# Fitting a minibinder around a tryptophan on a DUF192 protein

A tryptophan on a β-strand sits at the heart of this site, flanked by a basic helix and lysine-bearing loops. The target is a DUF192 domain-containing protein from a viral metagenome, and the binder has 77 residues, forming three helices and a short terminal strand.

Target sequence: MSTRTTTTTINITINKHVFKAKVVKNKREIIKGMMNATFDNSFDAMLFVKPNASDHLEQHFWMKNCIIPLDVIFIHMGKVTGIQHNCPPCYQKDCPMYTGFGDLVLEVAGGTCKSLRIRKGNNVIIETEAK

Starting binder: QDLSELSLEEKFEALFELLQKMFKQLNELYGEEPDEDDEEYLRQFIVRTFPPEHFDNYIRIFRALEESGGLANFKFV

Here is the predicted structure of the unmutated complex.
Amino acid sequence: MSTRTTTTTINITINKHVFKAKVVKNKREIIKGMMNATFDNSFDAMLFVKPNASDHLEQHFWMKNCIIPLDVIFIHMGKVTGIQHNCPPCYQKDCPMYTGFGDLVLEVAGGTCKSLRIRKGNNVIIETEAK
Amino acid sequence: QDLSELSLEEKFEALFELLQKMFKQLNELYGEEPDEDDEEYLRQFIVRTFPPEHFDNYIRIFRALEESGGLANFKFV
Repeated sequence: MSTRTTTTTINITINKHVFKAKVVKNKREIIKGMMNATFDNSFDAMLFVKPNASDHLEQHFWMKNCIIPLDVIFIHMGKVTGIQHNCPPCYQKDCPMYTGFGDLVLEVAGGTCKSLRIRKGNNVIIETEAK
Repeated sequence: QDLSELSLEEKFEALFELLQKMFKQLNELYGEEPDEDDEEYLRQFIVRTFPPEHFDNYIRIFRALEESGGLANFKFV
């Protein structure tokens, strides 16, 4: 909508649930991710968009300095290709590295996918304009 | 290779150089230009994010990512 901020959000529907996703696609937002952040009324998901149409689908991530657990949903060709469920925050010297495959990554509060029965193979509907 | 021979300042600079490479790859991927204050931003990011006693481990992690497919494939840095 009309926002005085630079934050871009879009609606993403999976298994009849609509997420309001903040779109992250600048280098500073990408390296920060959900570090020290929570979801609020402004957005309840974070979407990482890889603009490359190539076969560069392998993604690595960690939970360093996150303060809430996250479900990490990997998306390709309009479908959920994988989910890392309830990834815990990490402050250790050797945070675990998680891997998934997809050109879109959607992060939601940990436990959401189980609660909403979101699973691999579900269709993902992306609306290009906020309603 | 053996990080035990580096001073703390040298370890900081090694980590900074790896993150600069990540920014360069991200700029190329997303069509962004380098910002004038990117170096200062990254130095402050390191100070806020990585306790010095963890530098060795994260330098090794980022070097492995660089070797395996590039630093821009990494999220939640």

All interfaces here are modelled, and their effects on binding are computed rather than measured. Each trial makes substitutions in the working design, the best binder so far, and is compared with it.

## The terminal strand and its approach loop

Trial 1. If the binder is given G70Q, it is predicted to bind the target worse. The loop glycine has no stable contact, whereas glutamine rests against target H60 and hydrogen-bonds to it. However, binder L65 leaves target M97, and binder N73 loses its hydrogen bond to target H56. These losses may outweigh the gain, and glycine stays.

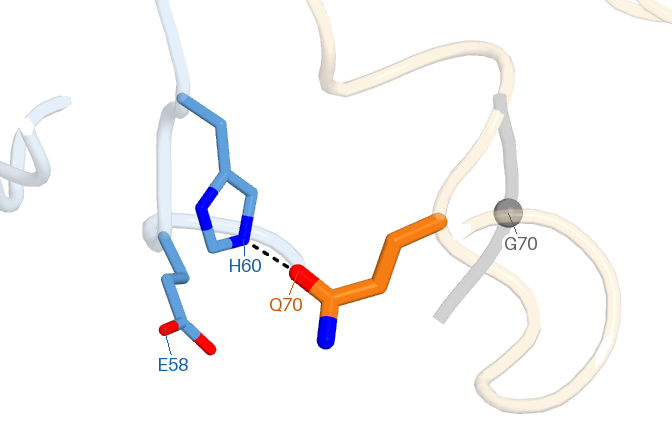
G70Q beside target E58 and H60, with the old side chain gray, the new one orange and target residues blue. Each close-up shows one of several predicted models, with close polar atoms joined by dashes; the discussion ignores those that don't recur across predictions.

Trial 2. For binding, L3V/N27D/F76Q/V77A is predicted to be beneficial. Binder position 3 stays off the interface, while D27 in helix 1 turns a hydrogen bond with target K27 into a salt bridge.

At the binder's tail, F76 and V77 touch only target W62. Their replacements reach further: Q76 hydrogen-bonds to target W62 and the backbones of I30 and K64, and lies along I31, K32, G33 and M35. A77 pairs its backbone with target M34 and W62 and touches F61. Slimmer side chains may let the tail settle against the target's backbone, though no substitution can be credited alone. All four enter the working design.

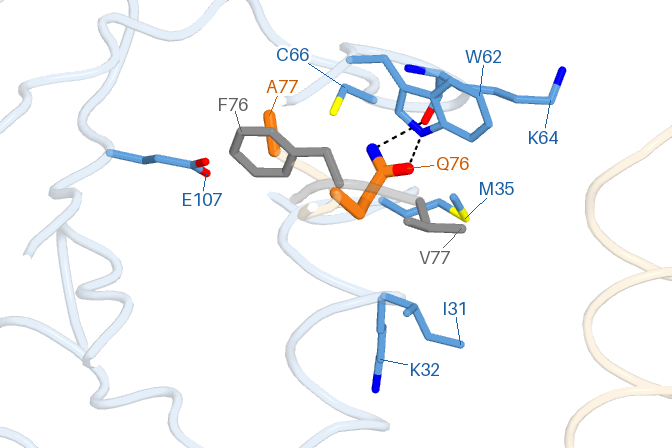
F76Q and V77A among target I31, K32, M35, W62 and K64.

## The helical face and neighbouring loops

Trial 3. After L29N, modelled binding moves sharply downward. The helix 1 leucine lies against target K50, P51 and H56, and the variant cannot be placed reliably. Asparagine is probably too polar for this patch, so leucine stays.

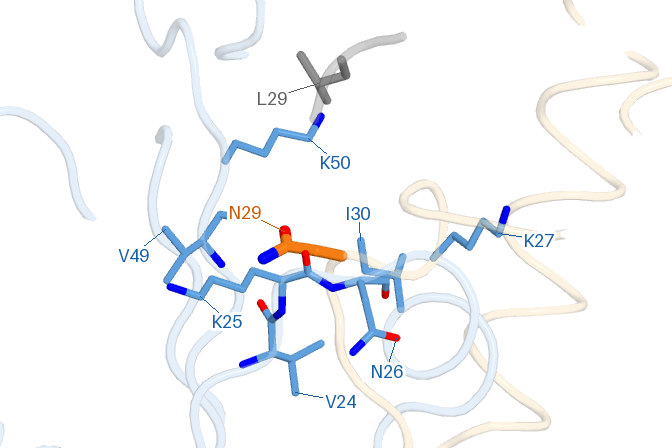
L29N, laid onto the earlier design's pose, near target K25, I30, V49 and K50.

Trial 4. Given P34E/Y58F/A72V/F74V, the binder is expected to bind far worse. Binder P34 and A72 only graze the target. Binder Y58 sits against target W62, K64 and K93, hydrogen-bonding to K64 and the Q92 backbone, while binder F74 covers target W62 and M97. Losing the hydroxyl or shrinking F74 could matter, but without a dependable pose the cause is unresolved. The set is dropped.

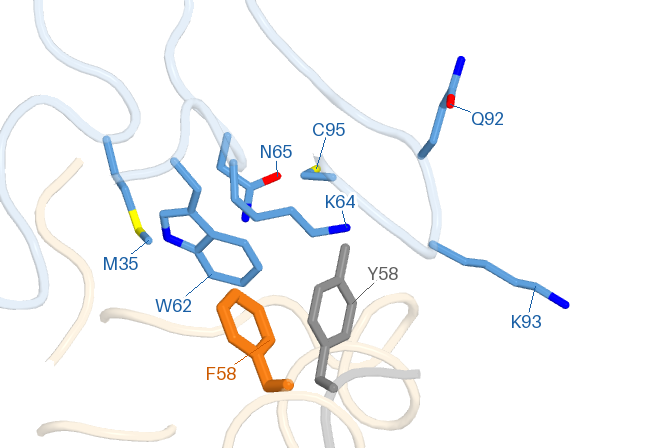
Y58F near target W62, K64, Q92 and K93.

Trial 5. F23Y/D35S/F62L/N73E is computed to be strongly detrimental. In the working design, F23 meets target K27, R28 and I31, and D35 forms salt bridges with that lysine and arginine. Binder F62 touches target W62, and binder N73 lies against target E58. Removing a complementary charge and placing an acid beside another could both hurt, although the variant's placement is too uncertain to tell. None is kept.

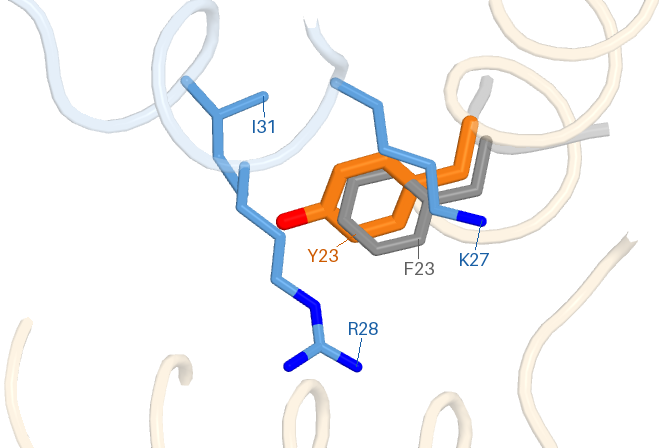
F23Y, laid onto the earlier design's pose, beside target K27, R28 and I31.

Trial 6. With T49I, computed binding moves neither up nor down. Both side chains at this helix 2 position rest on target M35 and K64, and the variant adds a hydrogen bond from its backbone to K64. The hydroxyl seems dispensable, but threonine remains.

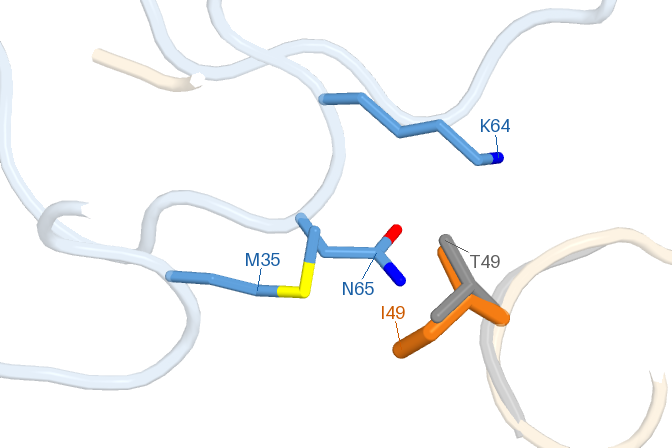
T49I beside target M35, K64 and N65.

Trial 7. If given F23Y/F50Y/E53R/N57H, the binder is predicted to bind much worse. Beforehand, binder F50 contacts target W62 and K64, binder N57 hydrogen-bonds to the target K93 backbone, and binder E53 has no lasting partner. No trustworthy pose emerges, and the set is discarded. F23Y recurs from trial 5, so a hydroxyl against the target helix is suspect, but it is never tested alone.

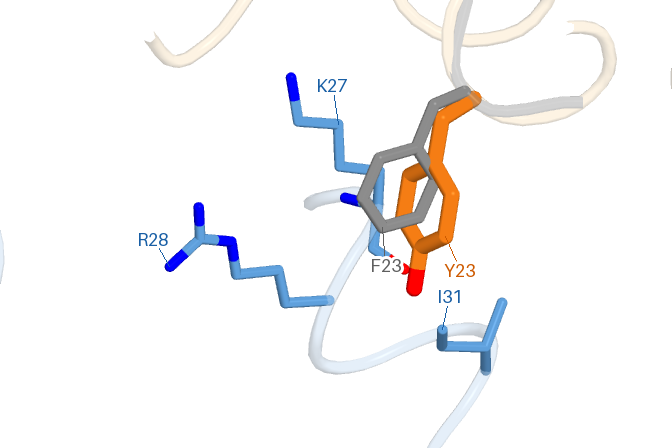
F23Y, overlaid on the earlier design's pose, with target K27, R28 and I31.

Trial 8. As far as binding goes, L29V/Y41W/F50W/Q76H is predicted to be neutral. Binder W41 extends from target R28 to I31 and K32, while V29 keeps only target P51 and W50 only target W62. Binder H76 still hydrogen-bonds to target W62 but loses the backbone pairing with I30. Gains and losses may cancel, and the working design is unchanged.

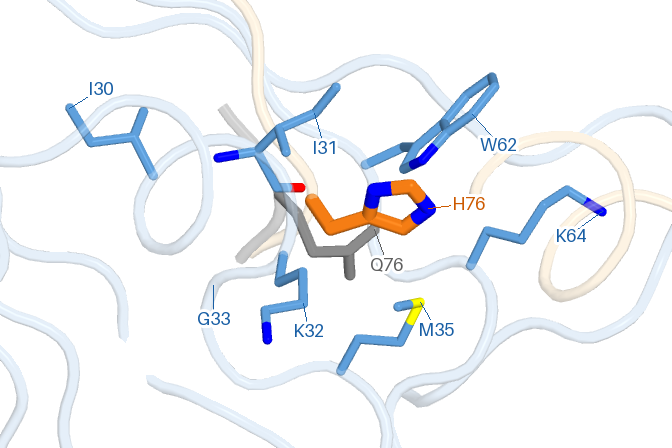
Q76H among target I30, I31, M35, W62 and K64.

## Helix 3 and the following loop

Trial 9. After G70Q, predicted binding moves upward. As in trial 1, glutamine gives this unengaged position packing and a hydrogen bond with target H60. This time nothing is lost elsewhere, and binder N73 gains contact with target H56. The substitutions from trial 2 apparently let the loop accommodate glutamine, showing how an outcome can depend on the surrounding sequence. Q70 is carried forward.

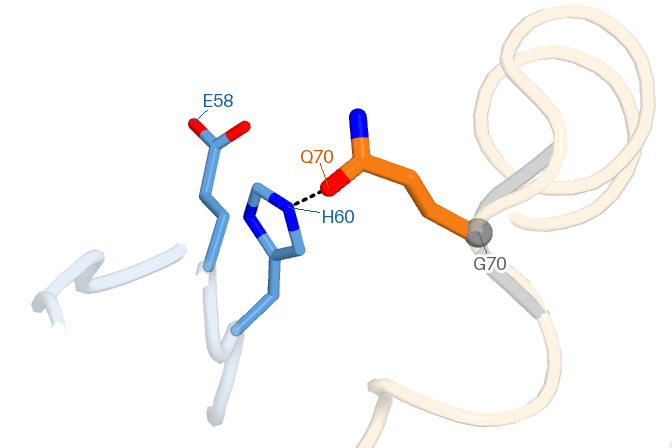
G70Q beside target E58 and H60.

Trial 10. Given Y58I, the binder is predicted to bind better. Isoleucine preserves the helix 3 packing on target W62 and K64 but gives up tyrosine's hydrogen bonds to K64 and the Q92 backbone. Binder H54 now touches and hydrogen-bonds to target K64. A compact hydrophobic side chain may suffice here while leaving room for the histidine to take over the polar role. I58 joins the working design.

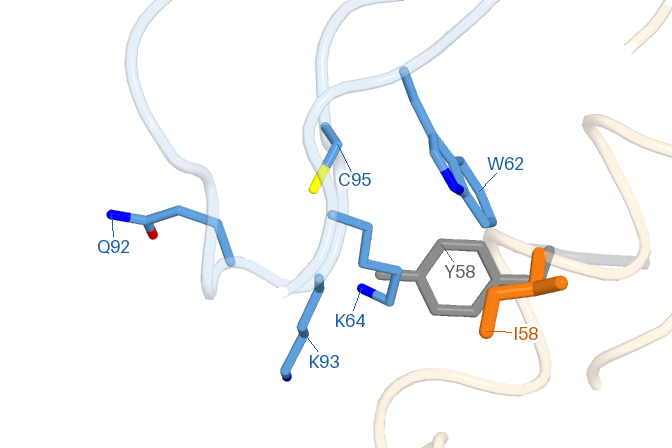
Y58I near target W62, K64, Q92 and K93.

Trial 11. N73G is computed to be neutral for binding. Glycine gives up hydrogen bonds to target K50 and the E58 backbone but retains backbone pairing with target H60, and binder Q70 picks up the packing on target E58. The main chain may be what counts here. Asparagine stays.

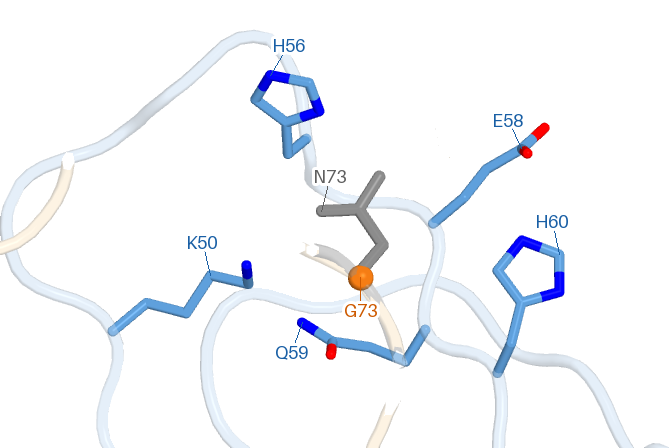
N73G near target K50, E58 and H60.

Trial 12. Following Q70E, modelled binding holds roughly level. Glutamate keeps the packing and hydrogen bond with target H60, which may explain why it is tolerated despite the like charge of target E58 nearby. Glutamine is retained.

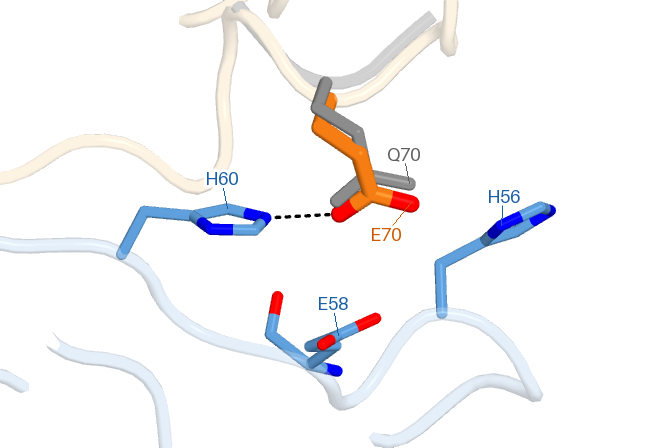
Q70E beside target H56, E58 and H60.

## Around the target's methionines and tryptophan

Trial 13. With T49V, the binder is predicted to bind no differently. Valine resembles threonine in shape and keeps both the contact with target M35 and the hydrogen bond from its own backbone to target N65. Neither appears to need the hydroxyl. The substitution is not adopted.

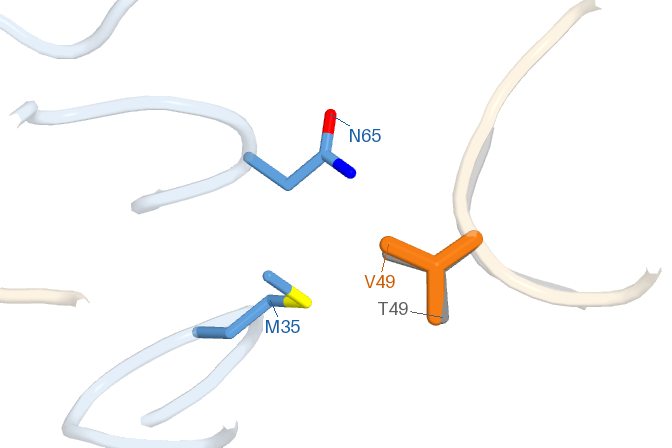
T49V beside target M35 and N65.

Trial 14. For binding, I61L is expected to be neutral. Either isomer reaches from helix 3 to target W62 and M97, suggesting that hydrophobic bulk matters more here than branching. Isoleucine remains.

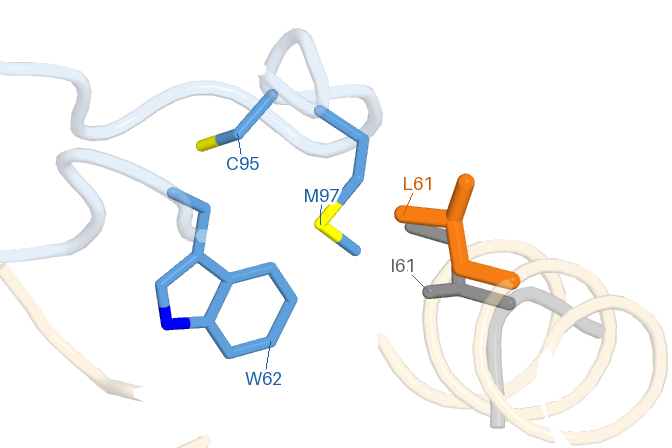
I61L near target W62, C95 and M97.

Trial 15. After T49M, predicted binding neither rises nor falls. The contacts with target M35 and N65 persist, and binder F45 also reaches M35, without evident benefit. The position seems to have room for a longer side chain, but threonine stays.

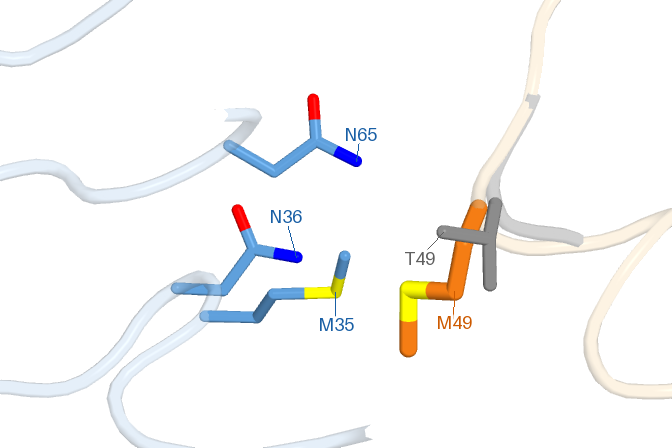
T49M beside target M35, N36 and N65.

Trial 16. If the binder is given F74L, it is expected to bind worse. The strand phenylalanine lies on target W62 and M97. Leucine keeps M97 but trades W62 for target H60 and F61. Binder K75 gains backbone pairing with target W62, yet binder I58, N73 and K75 each lose some packing. The aromatic ring probably helps seat the strand against the tryptophan, and it is kept.

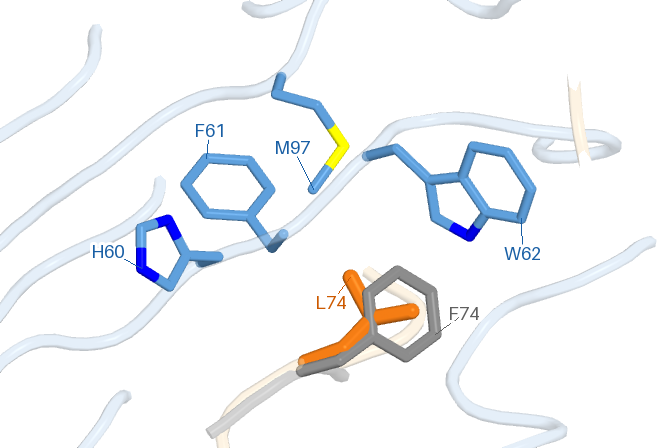
F74L among target H60, F61, W62 and M97.

## The whole interface

The best design carries L3V/N27D/Y58I/G70Q/F76Q/V77A. It is predicted to bind far better than the start, and its interface is modelled with confidence.

Final binder: QDVSELSLEEKFEALFELLQKMFKQLDELYGEEPDEDDEEYLRQFIVRTFPPEHFDNIIRIFRALEESGQLANFKQA

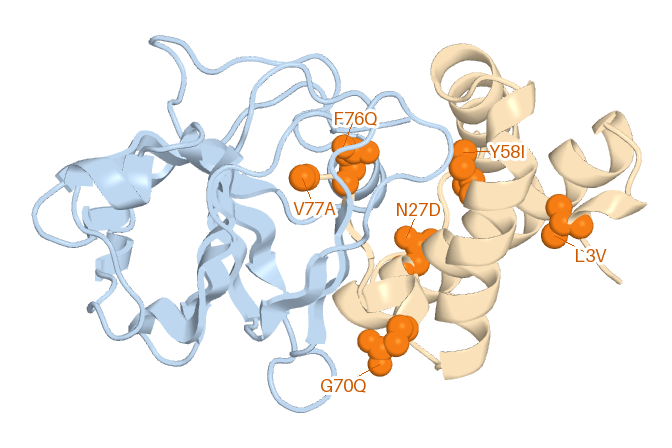
The final complex, with the target pale blue, the binder pale orange and side chains that differ from the start as orange spheres.

The predictions favor a hydrophobic surround for target W62, formed by binder F50, I58, I61, F62 and F74, with isoleucine preferred to tyrosine at 58 and phenylalanine to leucine at 74. The favored tail pairs its backbone with the target and ends in a polar Q76 and a small A77. With that tail present, glutamine or glutamate at binder position 70 suits target H60.

Across the site, the best model offers the acidic D27, D35, D37 and D38 to target K27 and R28, beside packing from binder F23, L26, L29 and Y30. Binder position 49 accepts several nonpolar side chains, and 73 tolerates glycine. The predictions argue against a polar asparagine at binder position 29, against losing the ring at 74 and, less certainly because they appear only in groups, against tyrosine at 23 or removing the acid at 35.